The surface that the binder covered on its target, a bacterial maturase, was a mostly helical patch where hydrophobic side chains lay among positively charged arginines. All structures and binding effects here were computed, not measured, and may be mistaken.

Target sequence: MRWSDKAFAEFKRRVRKLTGRSWGVSMEYRFEKLAEYLRGWVGYFGISEYYRPIPEIDHWLRRRVRMCYLKRWRWCRTKVRELVKLGTNLRLAISIGLSRKGPYRLAKTLATQSGMTNKWLKDQGLLSVKELWVNIHYPATAR

Starting binder, a 74-residue minibinder: QDFEETFNVFKEEFEKKFEEIAEDEDEEDKEEDLKFLEELKKDFAEMMGEEFGPEEAEEFKEMYERLLRKYRAR

Predicted structure:
């Protein structure tokens, strides 16, 4: 990690707040607020190449967002239906529906990730910390 | 691949769950797990009715009841 421990701890605190499963906003509004924070944070701490983000930041961010979707799908049948629609294998999707695990544990599973892919999350409006940083340092050629 | 595949996957996964419950030594956990499975049966029976029709929903419920009876006979 290139960022100070204190700066990274604050980043995680704010992202947890914006991806809290008890925060009852639309995903569209959540992505809007995440975008505002992520742009501001990368714009402040990401100006120097010294503060290059590591891949684990985006991995963790995506897991938080996947958790939000799983929490919003209240019924087990909804989880199965939505994951199959997104391309998850039927047996894997049904295993999610039968699981007693909470949404944060489910968000890490192959079943969830095979449906809610990195591309799909991007298409829904989730920004990448890495892409934001690359845009600052390598505009025009990074796109 | 629609009804028959979906039905068989549910049957296999519920069979696994009943076997797991039967092997559990904690009677309180078993009771809670069985209550959870009953809720899932109701929820997935509704899904089967919505996706395939009322006859398919009844076949699903009958499959669950057969698995439950097999579990209770142990």
């Amino acid at each position: 990690m290139r960022w100070s421990d204190k700066a990274f701890a604050e980043f995680k605190r704010r992202v947890r707040k914006l991806t809290g499963r008890s925060w009852g906003v639309s995903m569209e509004y959540r992505f809007e607020k995440l975008a505002e924070y992520l742009r501001g944070w990368v714009g402040y701490f990401g100006i120097s190449e010294y503060y290059r983000p590591i891949p684990e930041i985006d991995h963790w961010l995506r897991r938080r967002v996947r958790m939000c979707y799983l929490k919003r799908w209240r019924w087990c049948r909804t989880k199965v239906r939505e994951l199959v629609k997104l391309g998850t294998n039927l047996r894997l999707a049904i295993s999610i529906g039968l699981s007693r695990k909470g949404p944060y544990r489910l968000a890490k599973t192959l079943a969830t990730q095979s449906g809610m892919t990195n591309k799909w999350l991007k298409d829904q409006g989730l920004l990448s910390v890495k892409e934001l940083w690359v845009n600052i340092h390598y505009p025009a050629t990074a796109r | 691949q629609d009804f028959e595949e979906t039905f068989n996957v549910f049957k296999e996964e519920f069979e696994k769950k009943f076997e797991e419950i039967a092997e559990d030594e904690d009677e309180e956990d078993k009771e809670e797990d069985l209550k959870f499975l009953e809720e899932l049966k109701k929820d997935f029976a509704e899904m089967m009715g919505e996706e395939f029709g009322p006859e398919e929903a009844e076949e699903f419920k009958e499959m669950y009841e057969r698995l439950l009876r097999k579990y209770r006979a142990r």

The binder's first helix lay against the target's L90, R91, I94 and L98. Its second reached C76, R77, V80, R81 and the loop residues S99 and R100. Each trial made replacements in the best design so far, called the reference, and was compared with it.

The first trial was Q1->H, and its predicted effect was favorable for binding. The glutamine, in the loop at the binder's tip, had made no lasting contact, whereas histidine rested against the target's L90. Its flat ring probably gave that leucine extra cover. This variant became the reference.

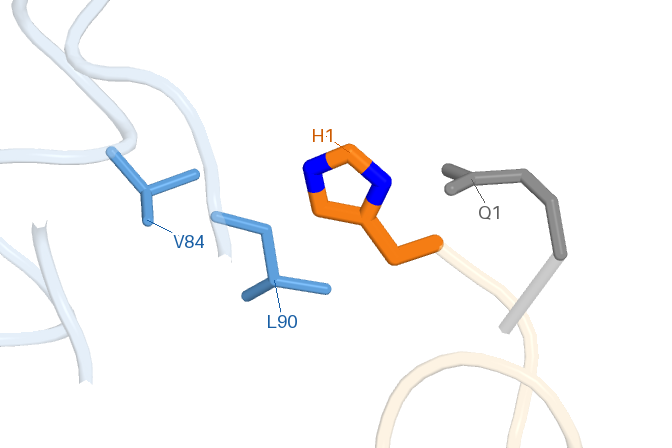
Q1->H near the target's V84 and L90, with the old binder laid onto the new pose; old side chains are gray, new ones orange and target residues blue. Dashes in these pictures mark polar contacts in a single prediction; the discussion ignores those that don't recur across predictions.

Against the target, the E5->N + F10->A variant was predicted to perform far worse than the reference. In the first helix, E5 had touched the target's L90 and F10 its I94. The variant could not be placed reliably, so neither replacement could be singled out, and both were dropped.

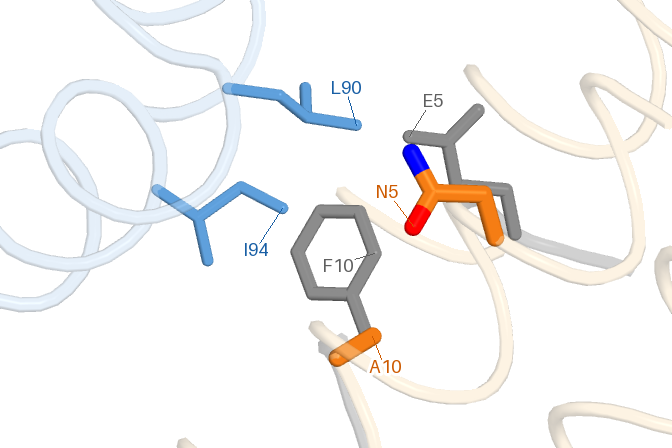
E5->N + F10->A with the target's L90 and I94.

The F10->L variant was expected to bind the target worse. Leucine still met the target's I94, as the aromatic ring had, while the binder's F44 lost touch with the target's R77. These small shifts did not clearly explain the result, and F10 stayed.

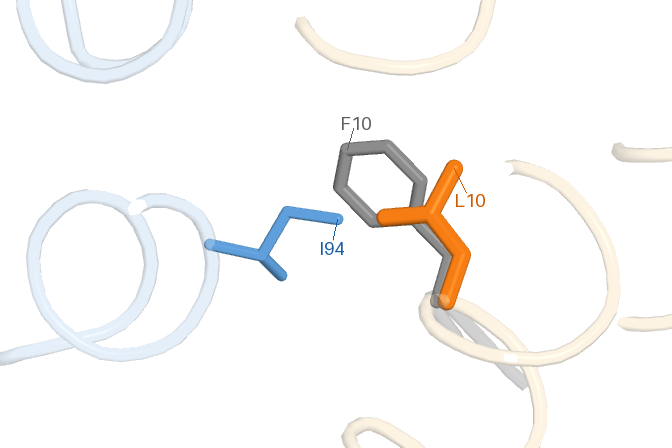
F10->L beside the target's I94.

Applied to this binder, L40->Q was predicted to be beneficial. In the second helix, leucine had touched the target's C76 and L98; glutamine kept only C76. Elsewhere, the binder's V9, E13 and D33 gained packing against L90, R91 and R100 respectively, while E5 left L90. The benefit may have come from this resettling of the interface more than from the polar side chain itself. Q40 was carried forward.

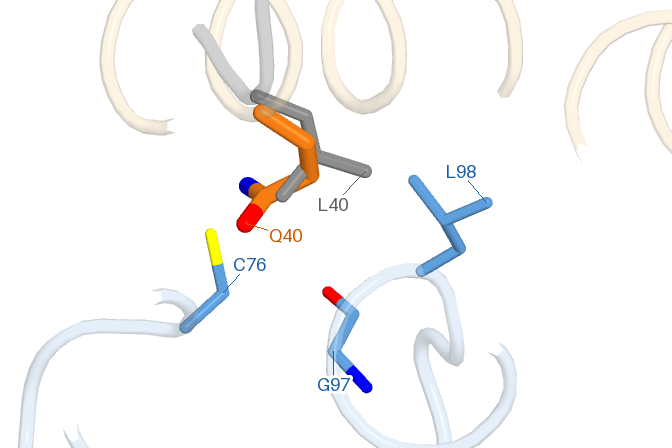
L40->Q with the target's C76, G97 and L98.

In the next trial, the E32->W variant was modelled as binding less tightly than the reference. Glutamate had formed a salt bridge, a pairing of opposite charges, with the target's R100, which tryptophan only grazed. The bulky ring apparently offered little in return, and a new hydrogen bond from the binder's Q40 to the backbone of the target's G97 did not rescue the variant.

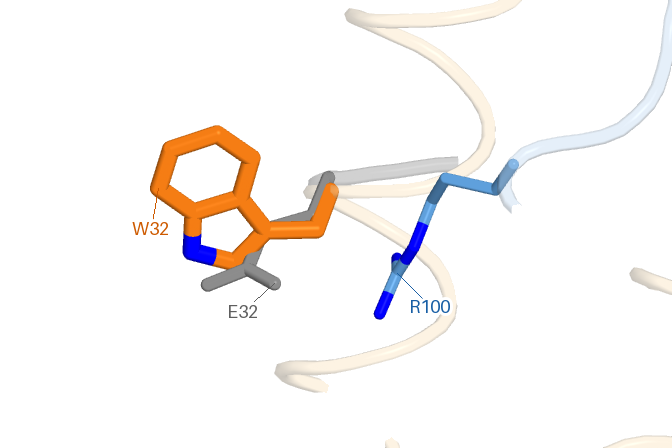
E32->W beside the target's R100.

There was reason to expect that K35->R + E51->D would make binding much weaker. The binder's K35 had no persistent target contact, while E51 had paired with the target's R81. Both replacements preserved charge, yet no trustworthy complex emerged. The shorter aspartate might have struggled to reach R81, but its effect was not isolated. The reference stood.

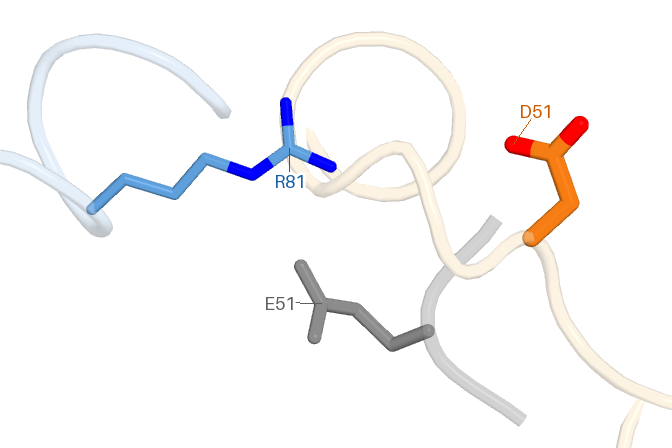
E51->D near the target's R81, with the variant laid onto the earlier design's pose.

For F10->A alone, the computed effect was neutral. Alanine hardly reached the target's I94, but the binder's F44 now packed there, perhaps filling in for the missing ring. The binder's Q40 and M47 picked up L98 and V80, while contacts with C76 and R100 were lost. The variant was not adopted. It suggested that the earlier result for E5->N + F10->A involved E5->N, although the reference had since changed.

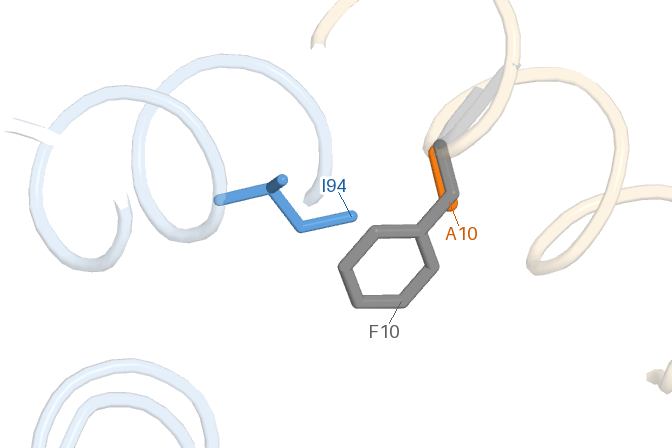
F10->A beside the target's I94.

The F36->Y + D43->N variant performed far worse than the reference in the prediction. The binder's F36 had lain against the target's S99 and R100. D43 had touched C76 and held R77 through both a salt bridge and a hydrogen bond to its backbone. Asparagine removed that negative charge, and tyrosine added a hydroxyl needing room and a partner. Without a dependable model, either could have been responsible, and neither was kept.

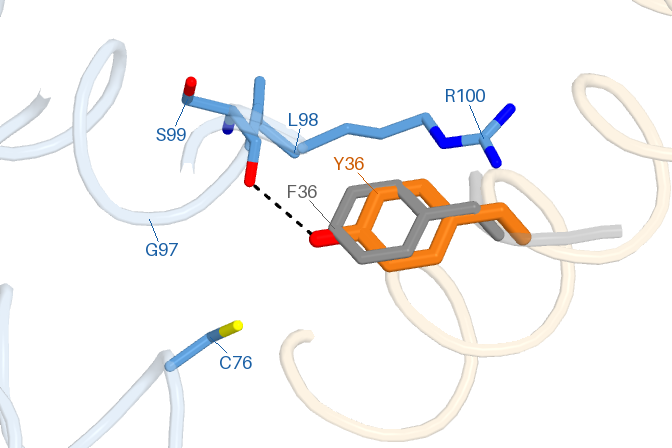
F36->Y with the target's C76, G97, L98, S99 and R100.

With T6->V + D33->A, the binder was expected to bind the target better. Threonine in the first helix had only brushed the target's L90, whereas valine, similar in shape but nonpolar, packed against it. The binder's E5 also returned to L90, and M47 reached V80. Alanine gave up D33's salt bridge to R100, and E32's disappeared too. Better hydrophobic packing may have outweighed those losses, though the replacements were not tested separately. Both entered the reference.

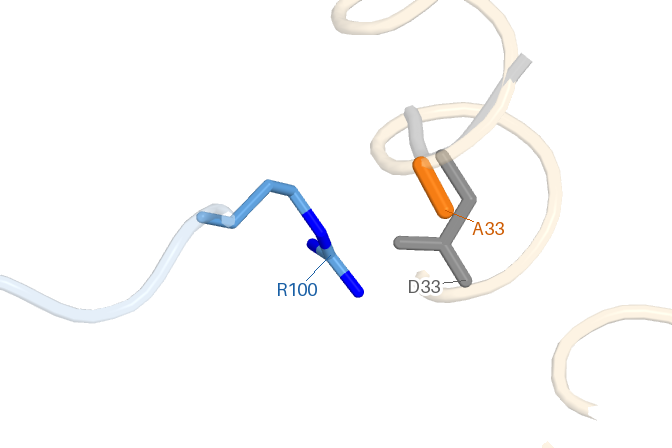
D33->A beside the target's R100.

M47->E was predicted to be highly detrimental to binding. Methionine in the second helix had packed against the target's R77 and V80. Glutamate kept R77 and formed a salt bridge with R81, but lost V80. Meanwhile, the binder's E50 and E51 lost their own bridges to R81, and D43 lost its hydrogen bond to the R77 backbone. The added charge seemed to displace existing partners while removing a useful nonpolar surface. M47 stayed.

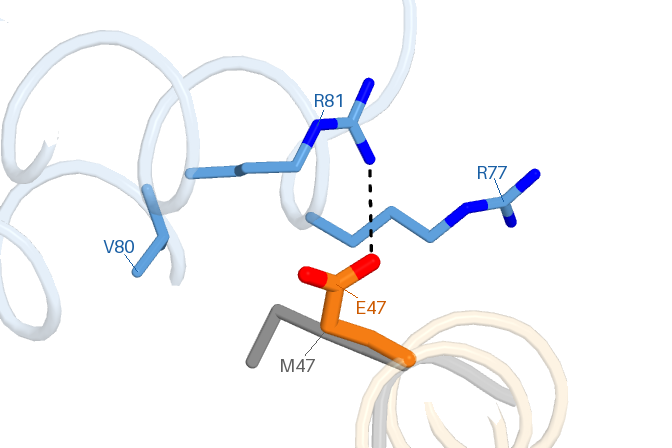
M47->E among the target's R77, V80 and R81.

The L37->S variant was computed to bind less tightly than the reference. Leucine had only skimmed the target's L98, and serine made no lasting contact. The binder's E13 shifted its packing from R91 to L98, M47 left V80, and K17 and Q40 gained hydrogen bonds to the target's backbone. Leucine may have supported the binder's own helices in a way that small, polar serine could not, so L37 was perhaps more structural than adhesive. It remained in place.

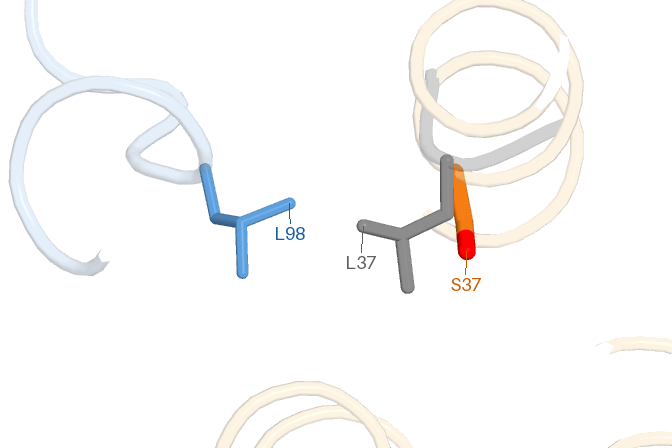
L37->S near the target's L98.

There were grounds to expect that V9->D would weaken binding. Valine in the first helix had touched the target's L90, R91 and I94. Aspartate lost I94 and formed no salt bridge with R91, despite their opposite charges. The binder's E5 and M47 also lost L90 and V80. A charge probably suited this largely hydrophobic spot poorly, and V9 was retained.

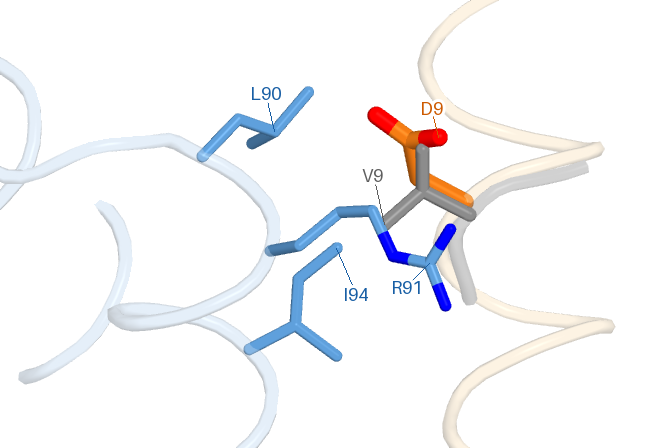
V9->D among the target's L90, R91 and I94.

For E5->A + E13->F, the predicted effect was strongly unfavorable. The binder's E5 had rested on the target's L90, while E13 had both packed against R91 and I94 and formed a salt bridge with R91. Phenylalanine could not supply that charge, and alanine had less reach than glutamate. No convincing placement was found, leaving the cause unresolved and the reference unchanged.

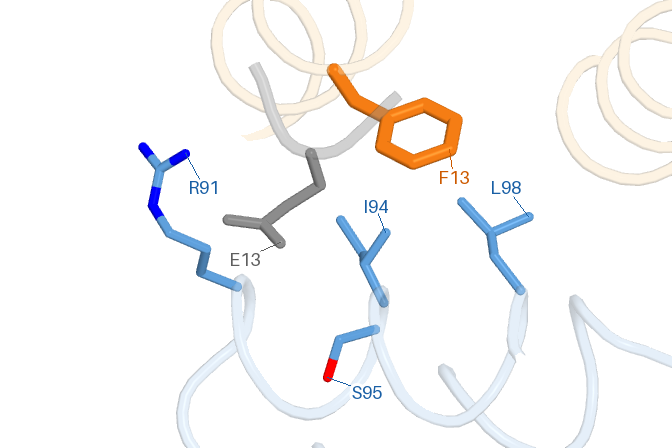
E13->F with the target's R91, I94, S95 and L98.

Against the target, F10->A + E46->I was predicted to perform better than the reference. Alanine gave up most of F10's contact with the target's I94 and L98. The binder's F44 again moved onto I94, leaving C76, R77 and G97, while Q40 gained L98 and D43 gained C76. In the second helix, isoleucine exchanged E46's salt bridge for packing against R77, whose side chain has a nonpolar stem. The earlier neutral result for F10->A hinted that I46 helped, but E46->I was never tried alone. Both were carried forward.

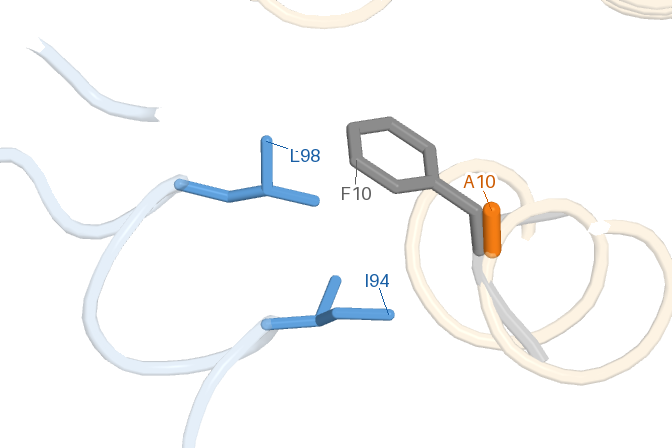
F10->A with the target's I94 and L98.

The Q40->E + M47->Q variant was expected to bind much worse. The binder's Q40 had touched the target's L98, and M47 had spanned R77, V80 and R81. The pair added charge beside a leucine and polarity beside a valine. That echoed M47->E, but the complex was too uncertain to apportion the loss, and the pair was discarded.

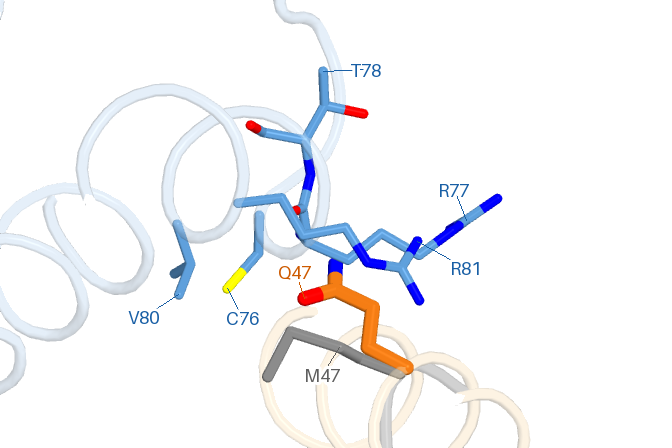
M47->Q near the target's C76, R77, T78, V80 and R81, with the variant laid onto the earlier design's pose.

Applied to this binder, H1->I + E12->I was predicted to be severely detrimental. The binder's H1 had covered the target's L90, and E12 had paired with R91. Isoleucines removed both the ring and the charge, but no credible arrangement showed which mattered more. Neither was adopted.

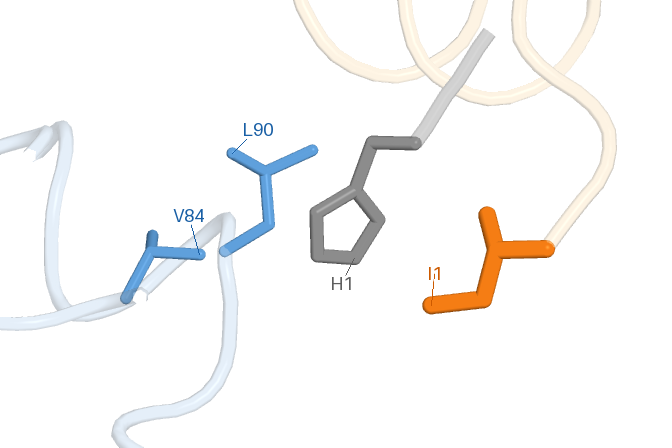
H1->I near the target's V84 and L90, with the variant laid onto the earlier design's pose.

The best design overall therefore carried Q1->H + T6->V + F10->A + D33->A + L40->Q + E46->I. It was predicted to bind far better than the starting binder, with a confidently modelled interface.

Final sequence: HDFEEVFNVAKEEFEKKFEEIAEDEDEEDKEEALKFLEEQKKDFAIMMGEEFGPEEAEEFKEMYERLLRKYRAR

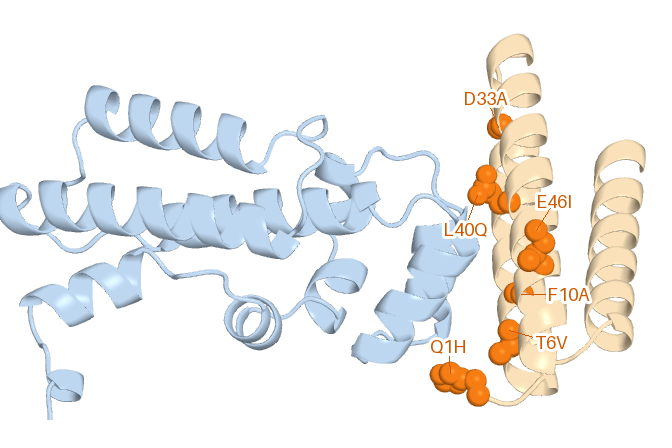
The final complex, with the target pale blue, the binder pale orange and side chains that differ from the start as orange spheres.

For this target, the predictions favored uncharged packing over its hydrophobic patch: the binder's H1 at L90, V9 across L90 and I94, F44 at I94, F14 and Q40 at L98, and M47 at V80. The best design surrounded these with acidic partners for the target's arginines: E12 and E13 for R91, D43 for R77, and E50 and E51 for R81, although their importance was inferred only from contacts and paired replacements. Near R100 it had the aromatic F36 and the acidic D29.

Not every salt bridge appeared necessary, since those from binder positions 33 and 46 were given up in improved variants, and position 10 tolerated alanine though leucine fared worse. The predictions argued against acidic side chains at positions 9 and 47, tryptophan at 32 and serine at 37. Even beside an arginine, a new negative charge was disfavored where it cost hydrophobic packing.